Designing a minibinder against a DUF2147 domain-containing protein

A tyrosine on a short helical turn is the landmark of our site, with leucines nearby and a glycine-proline hairpin alongside. It belongs to the target, a DUF2147 domain-containing protein from Rhodobacterales.

Here is the target: MTRFAVISAIWMAAPGALQAEAILGTWLTGPDNKSQVAHMRIKRCGPAICGTVLRAFDKSGQPVTTPNVGKQVIWDVTPDGQGVYRGKVLLPLYKTVVDGMFDVSGDRLTLKGCLGPVCKSQSWTRVE

And here is the 63-residue minibinder we started from: SKADEEFYKLIDMYVKLSQNLEANPNSPAAEEIKSKIKMYYKMMSDHLKKHGLYGKVEFSFFQ

Modelled complex:
Amino acid sequence: MTRFAVISAIWMAAPGALQAEAILGTWLTGPDNKSQVAHMRIKRCGPAICGTVLRAFDKSGQPVTTPNVGKQVIWDVTPDGQGVYRGKVLLPLYKTVVDGMFDVSGDRLTLKGCLGPVCKSQSWTRVE
Amino acid sequence: SKADEEFYKLIDMYVKLSQNLEANPNSPAAEEIKSKIKMYYKMMSDHLKKHGLYGKVEFSFFQ
């Protein structure tokens, strides 16, 4: 009658959820000034987290080629507690890097960043 | 527009000065560069207010 106690030990070994970060995965970005959206892949990059543009789409949902497809535009992302992450974000139009704040809640992600006194936020949705 | 072009020039100067300071934090010119960064920050803020652009300037994260 002692064999179900071993099953409980297996449960403690199976869920490695402590190593999962809510920001990881693929996200559909909000639209840019041309109403284009992209799939952003967020993955581990050594001890930190990074993001790469996988593909882009026009407002009709058709694939488009942009200079940023295939480019890592997010890096040095680390957790800051309560579903918040912080890292570096490339702004290709301005050829500069800003600090980004990523607020992850379920299948939603809000990216906030500022270039001087100009701040913007953009909402992303999880894609699989 | 002319106002948009002027704003982009302010952004360019703010970015270049900020990058210079970050690369050379112990430069003999560091205090002068910090002062110029504050000046361009204020010029950007004033430009947004003057042209009614506060909250209306768009920048794309990835395009």
């Amino acid at each position: 009658m002692t064999r179900f106690a071993v099953i409980s030990a297996i449960w403690m070994a199976a869920p490695g959820a402590l190593q999962a970060e809510a920001i990881l995965g693929t996200w559909l970005t909000g639209p840019d000034n041309k109403s284009q959206v992209a799939h952003m892949r967020i993955k581990r990059c050594g001890p930190a987290i990074c993001g790469t543009v996988l593909r882009a789409f026009d407002k009709s949902g058709q694939p488009v080629t942009t200079p940023n497809v295939g480019k890592q535009v997010i890096w040095d992302v680390t957790p800051d507690g309560q579903g918040v992450y912080r890292g570096k974000v490339l702004l290709p139009l301005y050829k500069t890097v800003v600090d980004g704040m990523f607020d992850v809640s379920g299948d939603r992600l809000t990216l906030k960043g500022c270039l001087g006194p100009v701040c913007k936020s953009q909402s992303w949705t999880r894609v699989e | 527009s002319k106002a948009d072009e002027e704003f982009y020039k302010l952004i360019d100067m703010y970015v270049k000065l900020s990058q210079n300071l970050e690369a050379n934090p112990n430069s003999p010119a560091a205090e002068e560069i910090k002062s110029k960064i504050k000046m361009y920050y204020k010029m950007m803020s004033d430009h947004l207010k003057k042209h009614g652009l506060y909250g209306k300037v768009e920048f794309s994260f990835f395009q």

Every structure here was computed, and every effect on binding was a call based on a model's assessment of the interface, with nothing measured.

At the outset, the binder's first helix lay against the target's Tyr94 and the hairpin from Leu115 to Val118, while its second helix met the hairpin's tip, Gly116 and Pro117. The binder's tail loop spread Phe59, Phe61 and Phe62 over the target's strands. Each candidate was made from the best design so far, which I'll call the parent.

Candidate 1. Think of S60H, in the tail, as a neutral substitution for predicted binding. The binder's Ser60 had only grazed the target's Asp32 and Leu91, and histidine settled against the target's Asn33. That touch on a polar loop apparently added little, so the parent stayed.

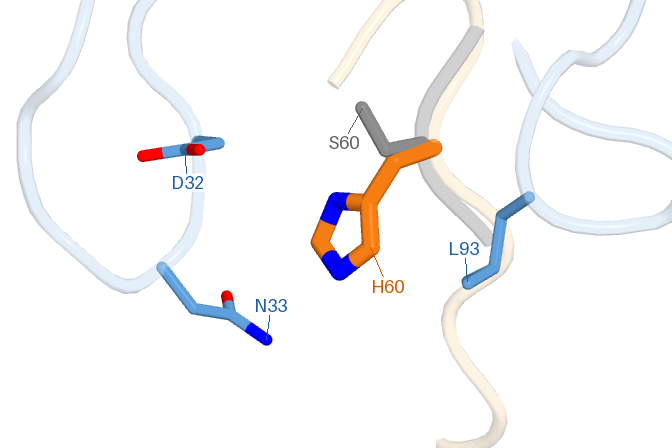
S60H is shown near the target's Asp32, Asn33 and Leu93, with the old side chain gray, the new one orange and target residues blue. Here and below, any dashes link polar atoms that lie close in one sampled model; only those that persist from model to model count as bonds in the text.

Candidate 2. When the binder underwent S60K, its complex was predicted to form about as readily. Lysine reached the target's Asp32, Asn33 and Leu93 and made a backbone hydrogen bond to its Tyr94. Next door, the binder's Phe59 gained contact with the target's Leu115 and a backbone hydrogen bond to its Lys120. A busier interface need not be a better one, and serine remained.

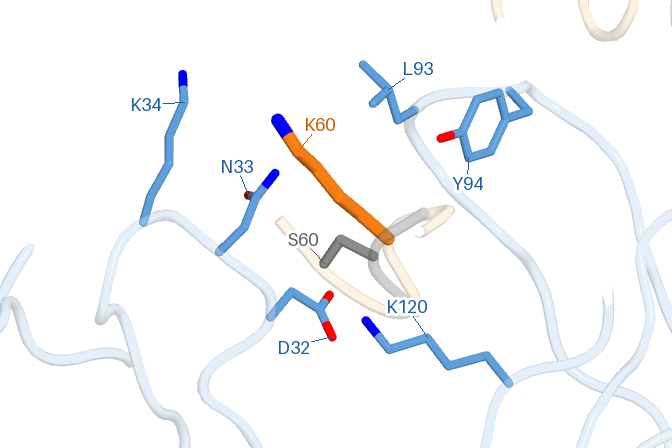
S60K is shown among target residues including Asp32, Asn33, Leu93 and Tyr94.

Candidate 3. A23L, placed in the parent's first helix, left modelled binding about where it was. Neither alanine nor leucine kept any contact with the target, so the extra hydrophobic bulk presumably had nothing to cover. It was not kept.

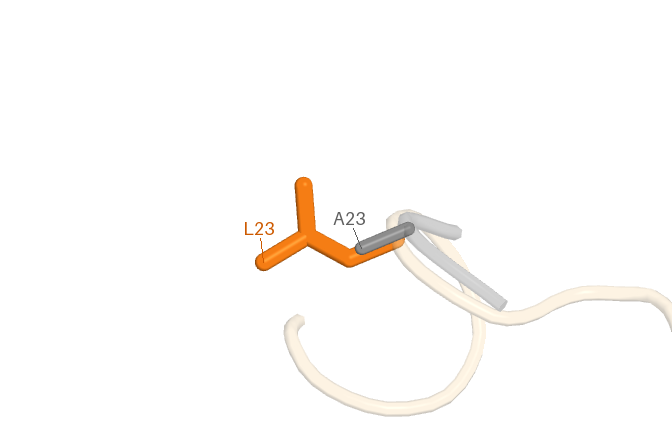
A23L is shown with no target residue near enough to draw.

Candidate 4. Think of Y8H, also in the first helix, as making little difference to computed binding. The binder's tyrosine had rested on the target's Tyr94, and histidine did likewise while adding a hydrogen bond to it. Either ring seemed adequate, and the parent stood.

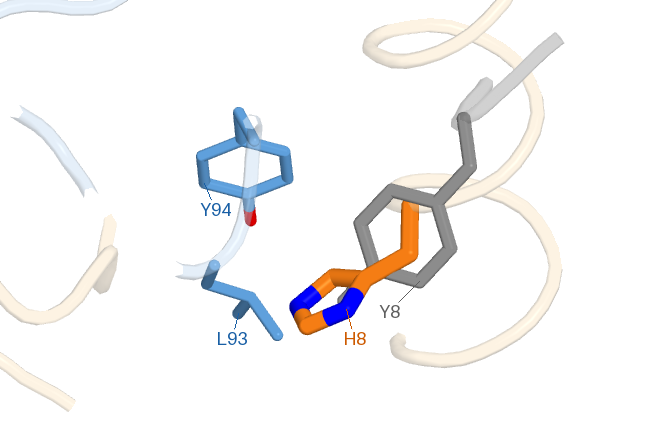
Y8H is shown beside the target's Leu93 and Tyr94.

Candidate 5. With Y41D in the second helix, the complex was expected to form about as readily as before. The binder's Tyr41 had covered the target's Gly116 and Pro117, which the short aspartate scarcely reached. Contacts elsewhere came and went, so either the ring contributed little or those shifts compensated. Tyrosine stayed.

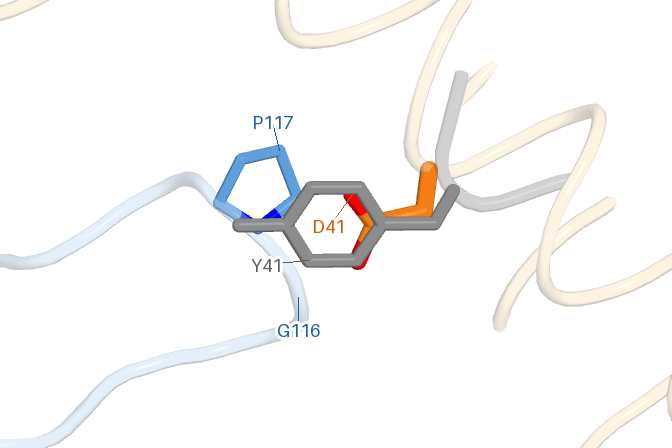
Y41D is shown beside the target's Gly116 and Pro117.

Candidate 6. E58Q, introduced into the parent's tail, left predicted binding essentially unchanged. Glutamate had formed a salt bridge with the target's Lys120, whereas uncharged glutamine only brushed that lysine and the target's Pro31. The bridge thus looked dispensable in this parent, perhaps because water competes well for such charges. Nothing was carried forward.

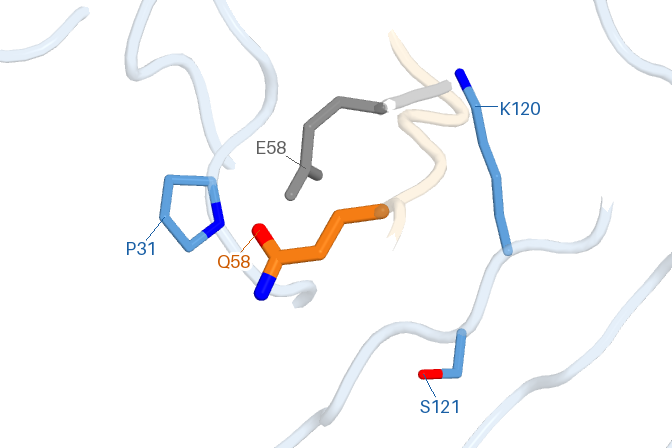
E58Q is shown near the target's Pro31, Lys120 and Ser121, with the old binder laid onto the new pose.

Candidate 7. Think of Y41V in the second helix plus F59K in the tail as a predicted downgrade to binding. In the parent, Tyr41 had met the hairpin tip, and Phe59 had nestled among the target's Leu91, Tyr94, Val118, Cys119 and Lys120. The variant could not be placed on the target with confidence, so its contacts were unknown. A charge in that largely hydrophobic seat is my suspect, since position 41 had tolerated aspartate, but neither substitution was tried alone. Both were dropped.

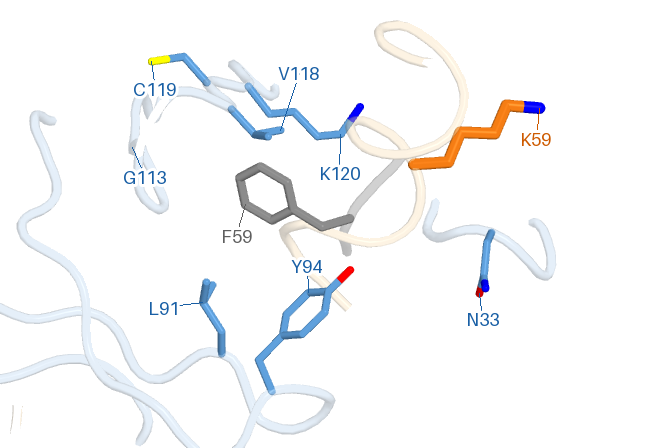
F59K is shown on the earlier design's pose, among target residues including Leu91, Tyr94, Val118 and Lys120.

Candidate 8. When the binder underwent D4K in the first helix and S60E in the tail, its complex was predicted to form far more readily. Position 4 had no lasting target contact before or after. Glu60 lay against the target's Asp32 and Asn33, with a backbone hydrogen bond to its Tyr94 and a salt bridge to its Lys120. The binder's Phe59 and Gln63 gained contacts too, while its Ile11 lost touch with the target's Tyr94. Recall that lysine at 60 had made several of the same contacts to no benefit. That pointed toward the negative charge, although a contribution from D4K could not be excluded. The pair became the parent.

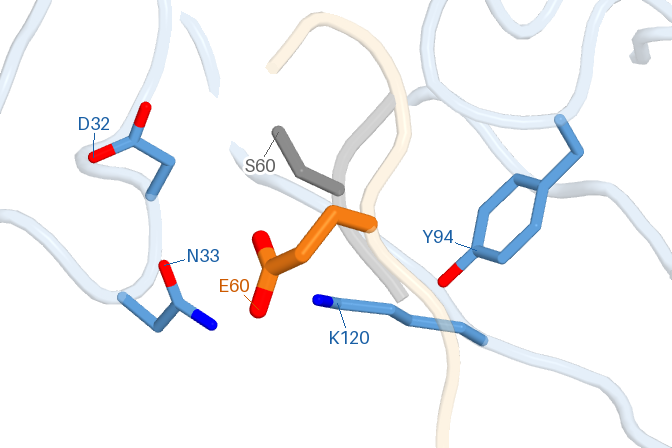
S60E is shown with the target's Asp32, Asn33, Tyr94 and Lys120.

Candidate 9. I11F, placed in this parent's first helix, produced a large favorable shift in modelled binding. Isoleucine had merely skimmed the target's Leu115, while phenylalanine pressed against both that leucine and the target's Tyr94. The longer, flat side chain plausibly filled the space between them and buried nonpolar surface. It was carried forward.

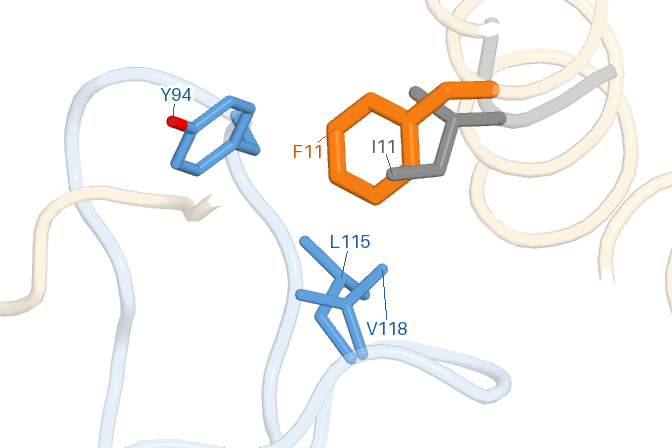
I11F is shown with the target's Tyr94, Leu115 and Val118.

Candidate 10. Think of S18L, farther along that helix, as an upgrade to predicted binding. Serine had made no consistent contact, and leucine only lightly touched the target's Thr96 and Leu115. But look at its neighbours: the binder's Tyr14 now met the target's Leu115, and the binder's Val15 met the target's Tyr94. Leucine may have helped seat the helix as a whole. This became the parent.

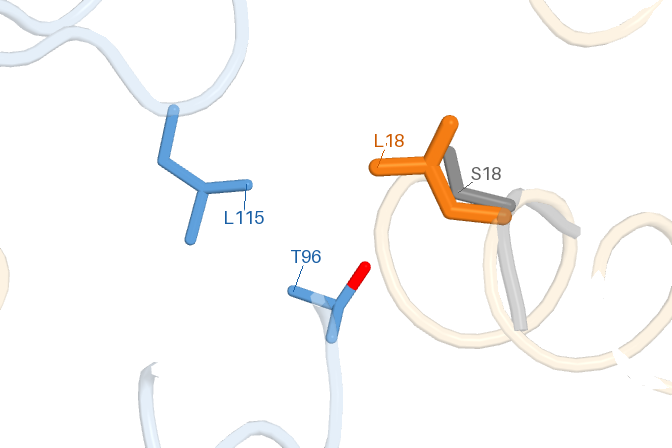
S18L is shown near the target's Thr96 and Leu115.

Candidate 11. With L18D at the same position, the complex was expected to form less readily. Aspartate exchanged leucine's light contacts for a hydrogen bond to the target's Thr96. That bond probably could not repay the cost of bringing a charge near the target's Leu115, and leucine stayed.

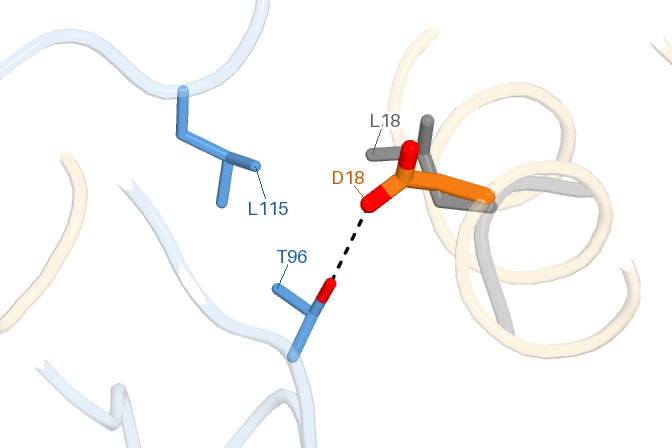
L18D is shown near the target's Thr96 and Leu115.

Candidate 12. F7I and E22A, placed together in the parent's first helix, shifted computed binding unfavorably. The binder's Phe7 had leaned on the target's Val118, and its Glu22 had grazed the target's Lys95, Thr96 and Val97. Neither smaller replacement maintained a contact. Losing the ring seemed the likelier cause, but the effects could not be separated, and neither substitution was kept.

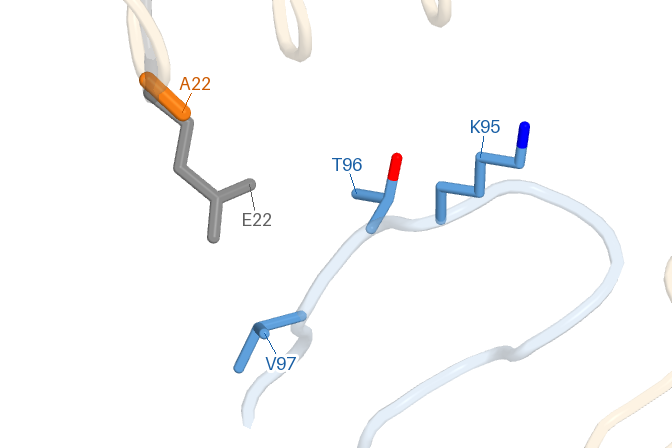
E22A is shown beside the target's Lys95, Thr96 and Val97.

Candidate 13. Think of F61M, in the tail, as a large downgrade to predicted binding. Phenylalanine had lain across the target's Leu111, Gly113, Lys120 and Gln122. Methionine picked up the target's Lys112 but lost the glycine and glutamine. Both flanking phenylalanines in the binder lost contacts too, including Phe59's backbone hydrogen bond to the target's Lys120. A glycine in a strand leaves a flat opening that suits a ring, and a flexible chain there may have loosened the whole tail. The parent stood.

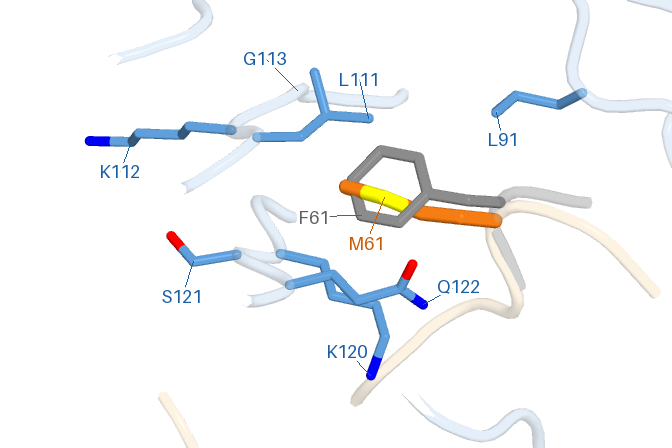
F61M is shown among target residues including Leu111, Lys112, Gly113, Lys120 and Gln122.

Candidate 14. When the binder underwent F11W in the first helix and L48M in the second, its complex was predicted to form about as readily. Tryptophan met the target's Tyr94, Leu115 and Val118, just as phenylalanine did in this parent. Methionine preserved leucine's contact with the target's Pro117 and added its Val118, though the binder's Tyr14 and Phe59 lost some packing. Both substitutions retained hydrophobic bulk, which may explain the tolerance, unless their effects cancelled. Neither was adopted.

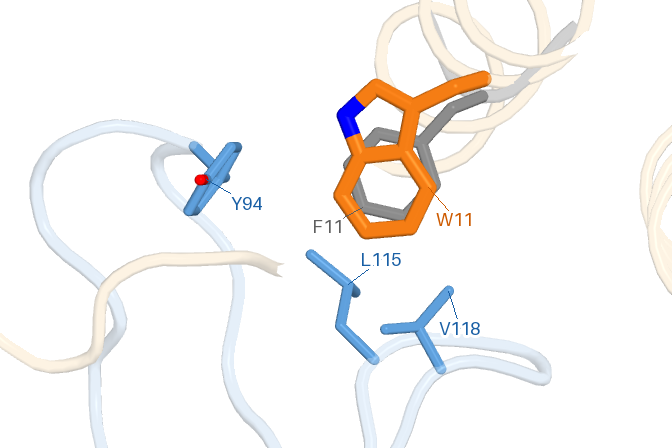
F11W is shown with the target's Tyr94, Leu115 and Val118.

Candidate 15. L18H, placed in the parent's first helix, moved modelled binding in the unfavorable direction. Histidine still brushed the target's Thr96 but no longer its Leu115, which the binder's Val15 now reached. With serine, aspartate and histidine all behind leucine, this position appeared to prefer a nonpolar side chain, though such faint contacts offered only a partial explanation. Leucine remained.

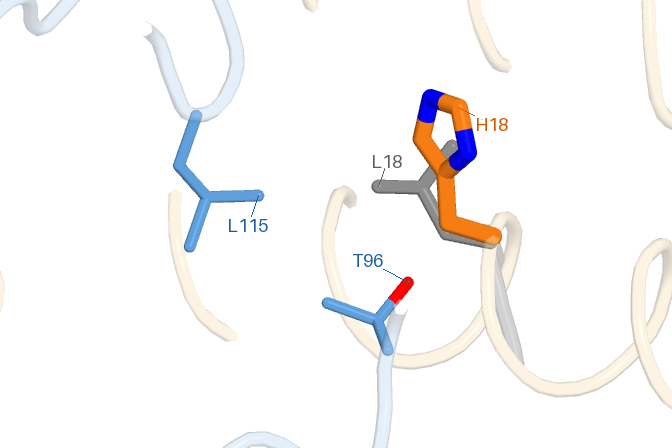
L18H is shown near the target's Thr96 and Leu115.

Candidate 16. Think of L48S, in the second helix, as a downgrade to computed binding. Leucine had rested against the target's Pro117, whereas serine made no stable contact, and the binder's Tyr14 also came away from the target's Leu115. A small polar group was probably poor cover for the proline ring. The parent was retained.

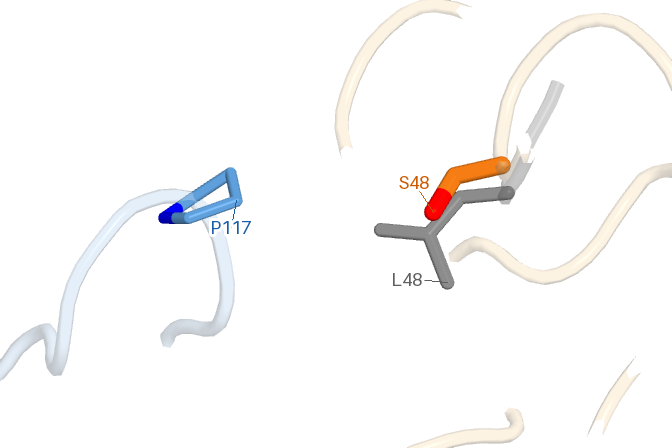
L48S is shown beside the target's Pro117.

Candidate 17. With Q63R at the tip of the tail, the complex was expected to form about as readily. Like glutamine, arginine hydrogen-bonded to the target's Asn33, lay along its Lys34 and paired backbone to backbone with its Leu93. The new positive charge near that lysine carried no evident cost, perhaps because both long side chains can turn toward water. Glutamine stayed.

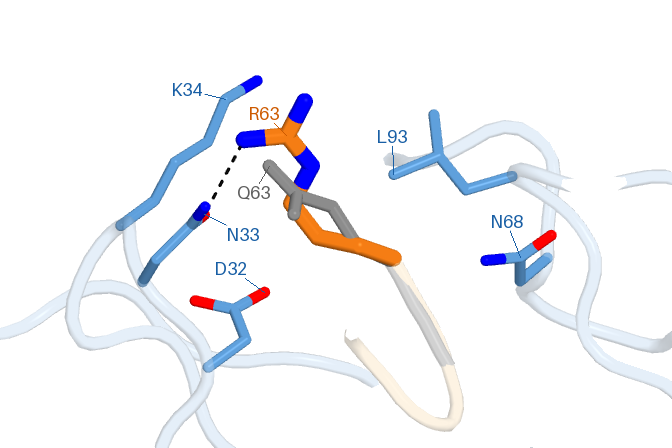
Q63R is shown among target residues including Asn33, Lys34 and Leu93.

The best design overall was therefore candidate 10, carrying D4K, S60E, I11F and S18L. It was predicted to bind far better than the start, and its interface was modelled with confidence.

Here is its sequence: SKAKEEFYKLFDMYVKLLQNLEANPNSPAAEEIKSKIKMYYKMMSDHLKKHGLYGKVEFEFFQ

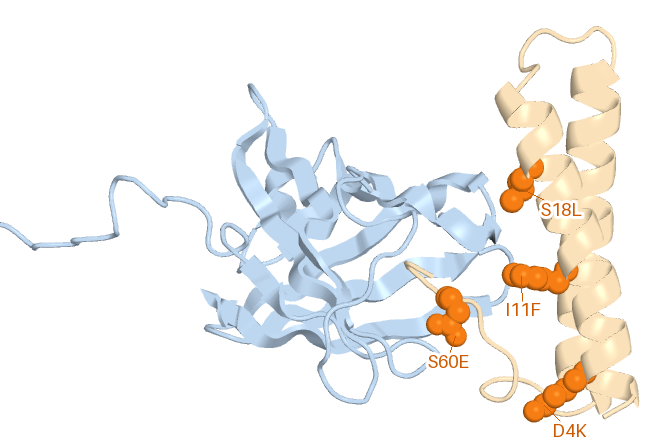
The whole final complex is shown with the target pale blue, the binder pale orange and the side chains that differ from the start as orange spheres.

So what does this target want from a binder? The predictions favored an aromatic tail across its strands. The clearest case was the binder's Phe61, over the target's Gly113. The binder's Phe59 sat between the target's Tyr94 and hairpin, and its Phe62, never varied, lay among the target's Met40, Val73, Ile74, Val89, Leu111 and Trp124. Between the rings, the preferred design had glutamate at binder position 60, facing the target's Asp32 and Asn33, though it was only tested alongside lysine at 4.

On the binder's helices, the predictions favored an aromatic ring at 11 against the target's Tyr94 and Leu115, leucine at 18, a sizeable hydrophobic side chain at 48 against the target's Pro117, and probably phenylalanine at 7. Binder positions 8, 23, 41, 58 and 63 tolerated the single substitutions tried. The things to avoid, by these predictions, were methionine at 61, polar residues at 18, serine at 48 and, less certainly, a charge at 59.